A minibinder for a bacterial VapC toxin

How does a small helical protein cover a surface that mixes greasy side chains with polar and charged ones? Hydrophobic groups gain from burial, while polar groups need partners to replace the water they give up. That is the problem posed by our target, a bacterial VapC family toxin from a type II toxin-antitoxin system.

Here is the target: MRLLLDTHVYLWVRADSDRLPLRFREAIADPRNMKFISSLSTAEIAVKRAVGKLDFDGPMHRPLVELGFDELSFSHEHARVLDSLPLKHRDPFDRMLIAQAIAEGLTLVTVDAKFSQYDVSLLPSV

And here is our 67-residue starting binder: SKESEEFNFALRVALGAYKALEGKSEEEVKAAVRKLFEENRDYFDRLEDPGLTEFLALQFVEAIFNN

A model of the two together, with the target as the first chain:
């Protein structure tokens, strides 16, 4: 599988958090899977820190390169797909991440049930 | 990469506008971002994609107000 983590799952992986569902941990640890982190997650962290809304309780001690992640930049193609998405909710980071996953044929790794409202591939958490 | 630099630049523009206009509405901050790109067109035309950069900055402003 080609996996794209949302920001919360990424933070749980970096912190080695017990909150990470076992199914997600197993899929991320499987060397047959490609694992991606988006520049959107870096931007979301920066925005939440700037507005004082990031309340993450784990240390960020696992280096990205040691975890085997590839970085994925947001592109013109992703913006074009975003423009065609239905407005199911107002979170721009969620919509941009969905557009990126659709455009790149990626499977989203998230616990947020709102993503099921879109025509996007999701990794089952259970 | 140039895409990564322009993405990060768009983020900095949005955060800078938000902080400079503390207490203003989402639409007022978006208008300030549009004005910044319009008034500094010669500078921003050196970007790989100034249209995408402005679009992303406006999306980041929306994200700031819609968190």
């Amino acid at each position: 599988m080609r996996l794209l983590l949302d920001t919360h799952v990424y933070l749980w992986v970096r912190a080695d958090s017990d909150r990470l569902p076992l199914r997600f941990r197993e899929a991320i640890a499987d060397p047959r899977n490609m694992k991606f982190i988006s520049s959107l997650s870096t931007a979301e962290i920066a925005v939440k820190r700037a507005v004082g809304k990031l309340d993450f309780d784990g240390p960020m001690h696992r280096p990205l390169v040691e975890l085997g992640f590839d970085e994925l930049s947001f592109s013109h193609e992703h913006a074009r797909v975003l423009d065609s998405l239905p407005l199911k909710h107002r979170d721009p980071f969620d919509r941009m991440l969905i557009a990126q996953a659709i455009a790149e044929g990626l499977t989203l790794v998230t616990v947020d049930a709102k993503f099921s409202q879109y025509d996007v591939s999701l990794l089952p958490s259970v | 990469s140039k895409e990564s630099e322009e993405f990060n630049f768009a983020l900095r523009v949005a955060l800078g506008a938000y902080k400079a206009l503390e207490g203003k509405s989402e639409e007022e901050v978006k208008a300030a971002v549009r004005k910044l790109f319009e008034e500094n067109r010669d500078y921003f035309d050196r970007l790989e994609d100034p249209g995408l950069t402005e679009f992303l900055a406006l999306q980041f402003v929306e994200a700031i107000f819609n968190n």

All the structures and binding outcomes that follow are computed, not measured. Each variant is made from the current lead, the best design so far, and compared with it.

1. I64Y is predicted to weaken binding to the target. In the starting design, I64 on binder helix 4 rests against target V47; with tyrosine, the binder has no reliable placement. A long ring with a polar tip may be a poor fit there. We keep isoleucine.

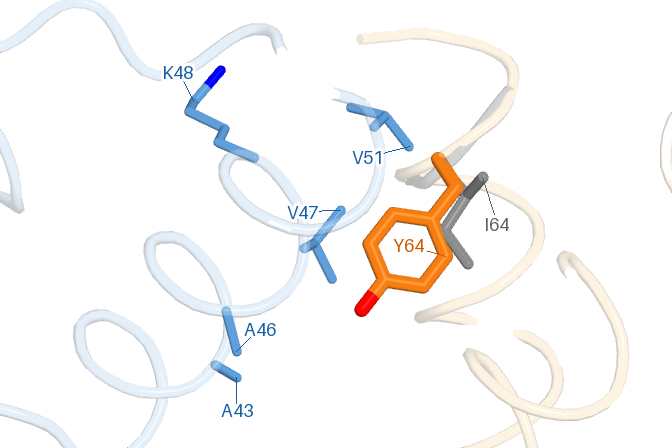
I64Y, laid onto the earlier design's pose near target V47 and V51, with the old side chain gray, the new one orange and target residues blue. Throughout, dashed lines are the polar contacts of just the one model drawn; the text goes by what most predictions agree on, which may be fewer bonds.

2. The binder with Q59S+N67F is, by prediction, comparable to the current lead. On helix 4, serine largely gives up glutamine's contact with target M96. At the binder's tail, N67 lay against target K53, whereas phenylalanine reaches target V47, K48 and F93 and hydrogen-bonds to K53 through its backbone. Binder L15 and F60 lose contacts, so gains and losses may cancel. Neither swap is kept.

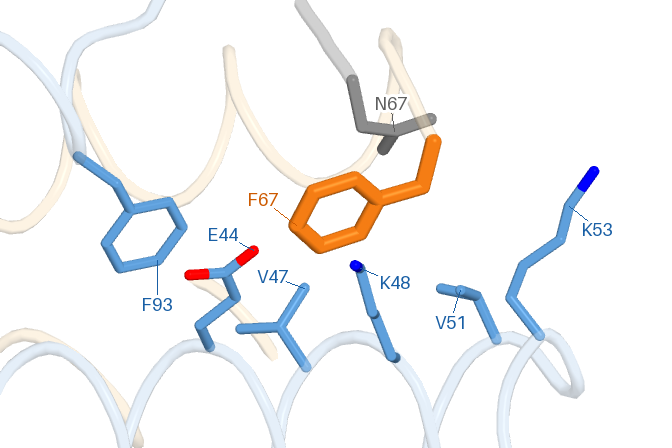
N67F among target V47, K48, K53 and F93.

3. For the L11V+F60L variant, the computed affinity holds roughly steady. On helix 1, valine keeps leucine's contact with target A43 and adds V47. On helix 4, position 60 trades target F93 and M96 for A43 and V47. The whole binder shifts, apparently exchanging one hydrophobic fit for another about as good. The lead stays.

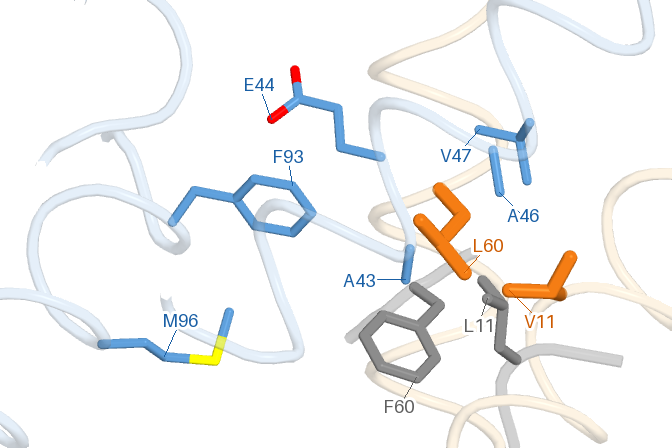
L11V+F60L near target A43, V47, F93 and M96.

4. We alter the binder by L15K+Q59V, and its modelled grip loosens. Binder L15, on helix 1, touched target V47, and binder Q59 touched target M96. The variant's position is too uncertain to read new contacts. A charge beside valine is a plausible cost, but we cannot separate the swaps, and both are dropped.

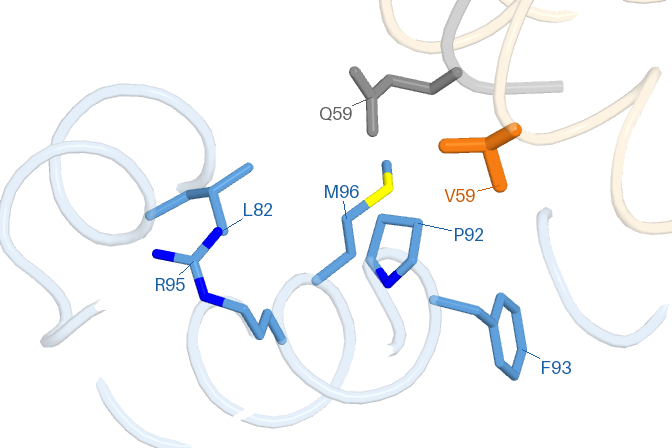
Q59V near target P92, F93 and M96.

5. Following L11F+D49Y, the binder is expected to bind more weakly. Its L11 sat against target A43, and its loop residue D49 against target H76. With both enlarged to aromatic rings, no dependable arrangement emerges. Crowding at either spot is possible, and we stay with the starting design.

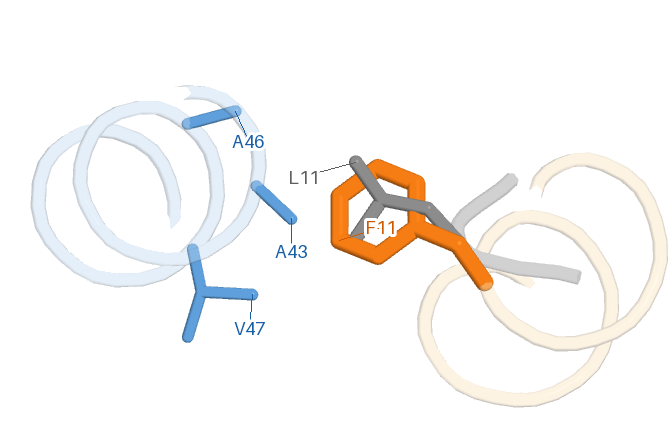
L11F beside target A43, A46 and V47.

6. Y18I+N67Y weakens predicted binding. The swaps remove the helix 1 ring that covered target V51 and put a ring on the tail, where asparagine met target K53. The model cannot place this variant with confidence, so contacts do not tell us which swap matters. Neither goes forward.

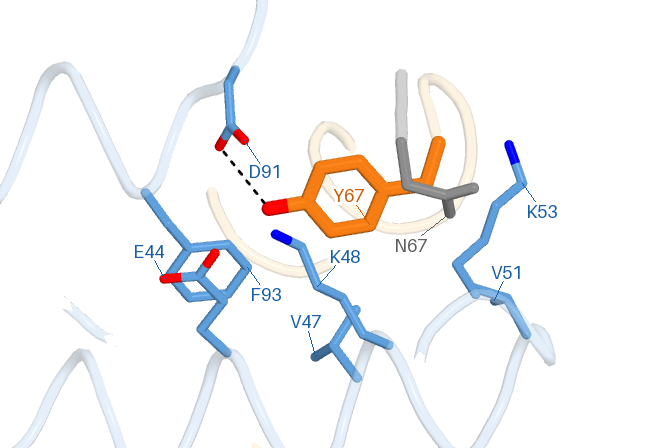
N67Y near target V47, V51 and K53.

7. The binder with L15H is a weaker predicted hit than the current lead. Leucine gave target V47 a nonpolar partner, and with histidine the docking becomes uncertain. This swap stands alone, and it suggests, in keeping with the earlier lysine variant, that position 15 prefers a greasy side chain. Leucine stays.

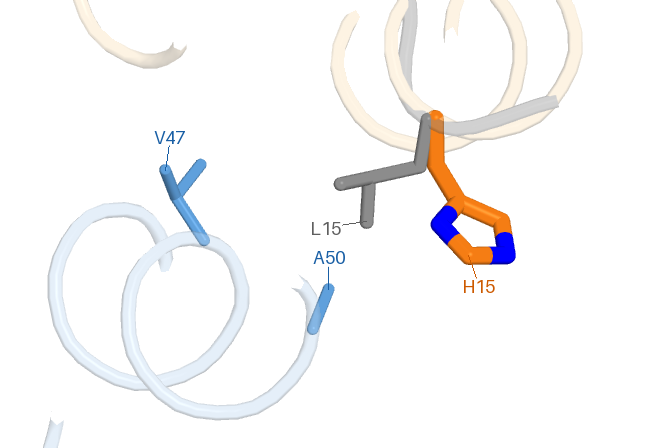
L15H, laid onto the earlier design's pose beside target V47 and A50.

8. For the L52F variant, the computed affinity improves greatly. Leucine on helix 4 touched target H76, while phenylalanine spreads across target F74, S75, H76 and A79. Target H76 also gains a hydrogen bond from binder E6 and a contact from binder E48, although the tail leaves target K53. The broad, flat ring probably fills this patch more completely. This becomes the current lead.

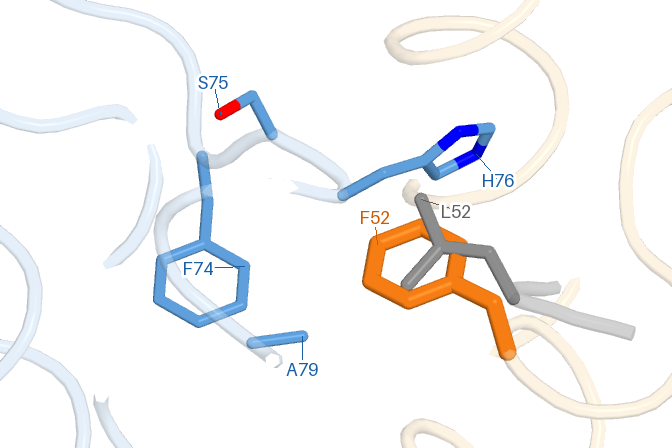
L52F against target F74, S75, H76 and A79.

9. We alter the new lead by A63S, and its predicted grip loosens. Both side chains, on helix 4, sit against target P92 and F93. Elsewhere, the tail regains target K53 and binder F60 loses target M96. The likely cost is a hydroxyl pressed against nonpolar rings without a partner. We keep alanine.

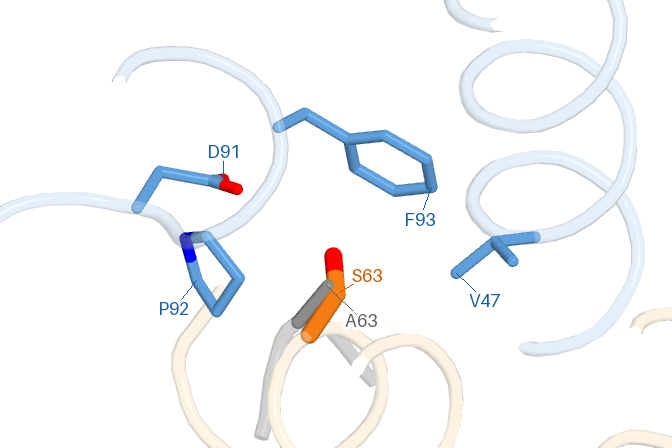
A63S beside target P92 and F93.

10. Following E62T+N67Q, the binder is expected to bind more strongly. On helix 4, threonine still touches target P92 but gives up glutamate's salt bridge to target R90. At the tail, asparagine only grazed target V51 and K53; glutamine lies against target V47 and V51 and hydrogen-bonds to K48. Its extra methylene may supply the reach, though neither swap is tested alone. Both enter the lead.

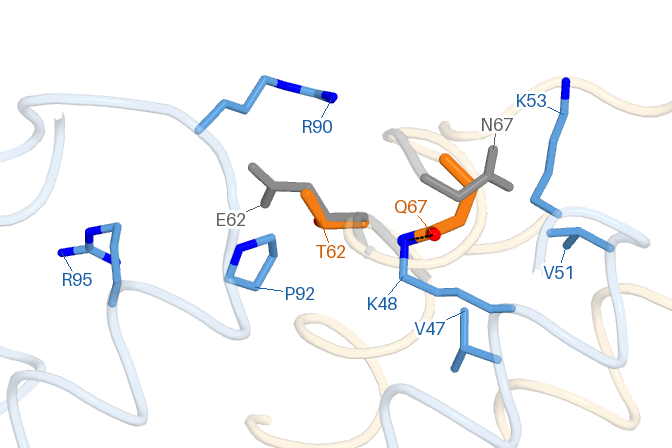
E62T+N67Q with target V47, K48, V51, R90 and P92.

11. F9L+N66I strengthens modelled binding. Position 9, on helix 1, has no steady target contact before or after. Near the end of helix 4, asparagine merely brushed target R90 and D91, whereas isoleucine settles against D91. Binder D49 slips off target H76. Closer packing at the edge or an effect within the binder could be responsible; the contacts do not decide. We carry both forward.

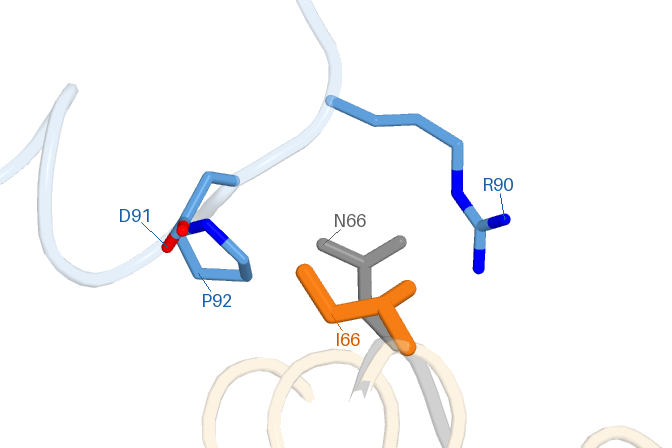
N66I beside target R90, D91 and P92.

12. The binder with E3L is predicted to be a weaker hit than the current lead. Glutamate, early in helix 1, touches target S75 and H76 and hydrogen-bonds to the H76 backbone. Leucine retains only S75. Binder S4 and E6 also lose their hydrogen bonds, and a new one from binder D49 to target H76 apparently cannot compensate. Glutamate stays.

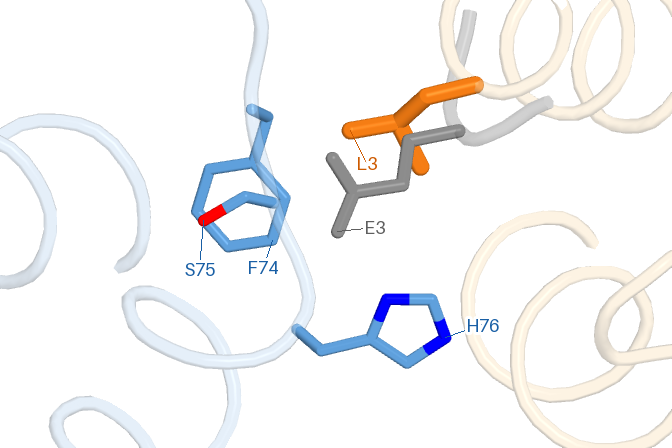
E3L near target F74, S75 and H76.

13. For the F7H+Q67H variant, the computed affinity declines sharply. On helix 1, F7 covered target S39, L40, A43 and F74. Histidine still touches F74 and hydrogen-bonds to its backbone and to S39, but abandons L40 and A43. At the tail, glutamine's packing and hydrogen bonds give way to glancing contacts. Binder E3 also disengages, and binder K30 approaches the like-charged target R90. Lost packing at both ends probably contributes, and we discard the pair.

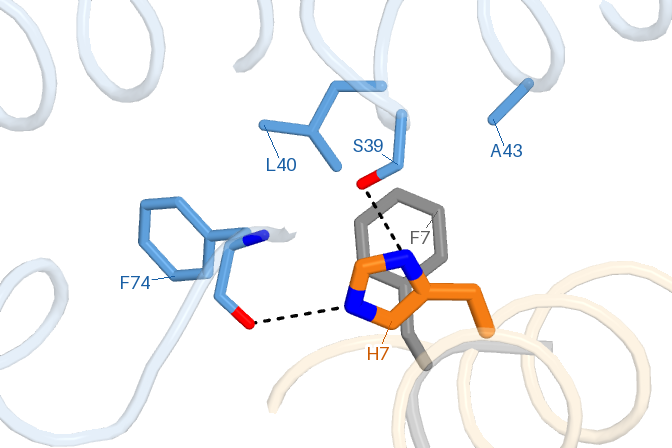
F7H among target S39, L40, A43 and F74.

14. We alter the binder by E6S+F52T, and its modelled grip slackens. Serine on helix 1 loses glutamate's hydrogen bond to target H76, and threonine keeps only H76 from the patch that phenylalanine covered. Binder E48 leaves that histidine too, while binder Q59 regains target M96. Both replacements look too short for the job, and the lead stands.

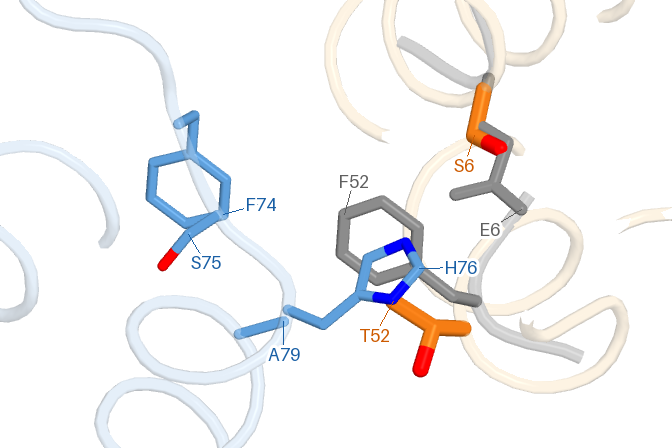
E6S+F52T around target F74, H76 and A79.

15. Following D49E+F52N, the binder is predicted to bind far more weakly. Its loop residue D49 hardly touched target H76, whereas its F52 covered target F74, S75, H76 and A79. No trustworthy pose remains. Replacing that ring with a small amide is the likelier cause, although D49E is not ruled out. We keep neither.

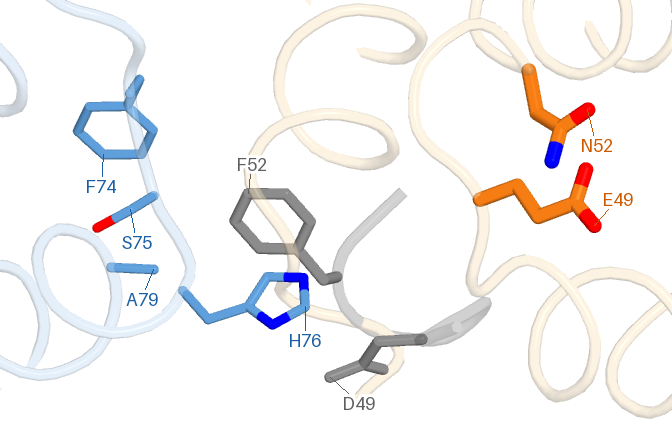
D49E+F52N, laid onto the earlier design's pose near target F74, H76 and A79.

16. F55W+L56Y weakens predicted binding. On helix 4, tryptophan keeps target L82 and adds A79 and M96, while tyrosine keeps target F74 and adds H76. Yet binder E3 loses target S75 and its hydrogen bond to the H76 backbone, and binder E48 loses H76. The larger rings may win their contacts by displacing others. The lead is unchanged.

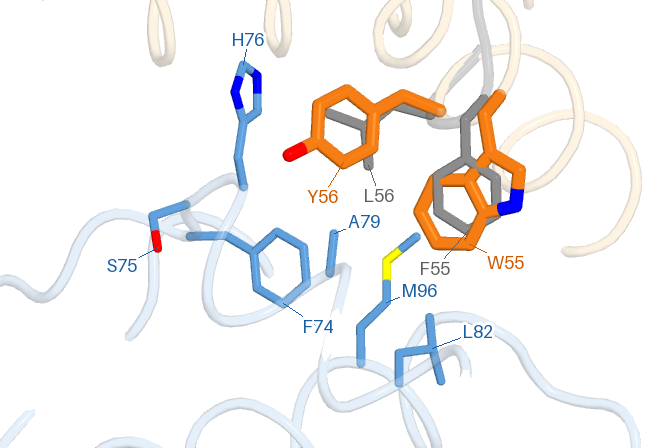
F55W+L56Y with target F74, H76, A79, L82 and M96.

The best design overall is therefore variant 11, which carries F9L+L52F+E62T+N66I+N67Q. It is predicted to bind far better than the start, with a confidently modelled interface.

Here is its sequence: SKESEEFNLALRVALGAYKALEGKSEEEVKAAVRKLFEENRDYFDRLEDPGFTEFLALQFVTAIFIQ

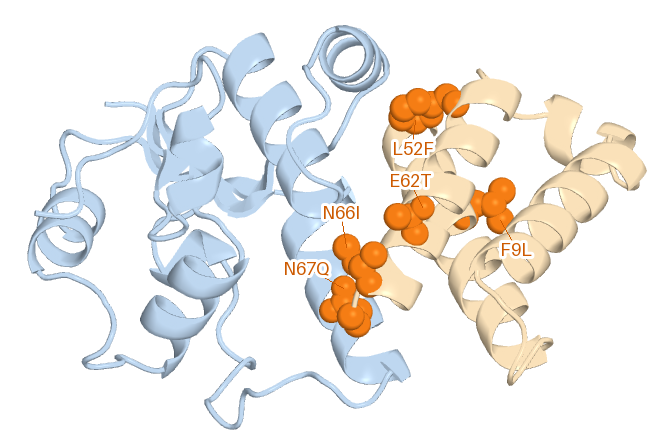
The whole final complex, with the target pale blue, the binder pale orange and the side chains that differ from the start as orange spheres.

So what does this target want? The predictions favor a hydrophobic face built from binder helices 1 and 4. The clearest case is phenylalanine at 52, over target F74, S75, H76 and A79. Paired swaps also support phenylalanine at 7, against target L40, A43 and F74. Aliphatic side chains at 15 and 64 suit target V47, and alanine at 63 suits target P92 and F93. Positions 11 and 60 tolerate a joint move to smaller nonpolar residues.

Around that face, the predictions favor polar groups that reach a partner: glutamate at 3, and perhaps 6, toward target H76, and glutamine at 67 toward target K48. That glutamine is favored together with binder T62, as binder I66 is with L9. They argue against polar groups at 15 and 63, small polar residues at 52, tyrosine at 64, and enlarging 55 and 56 together, even when the larger side chains touch more of the target.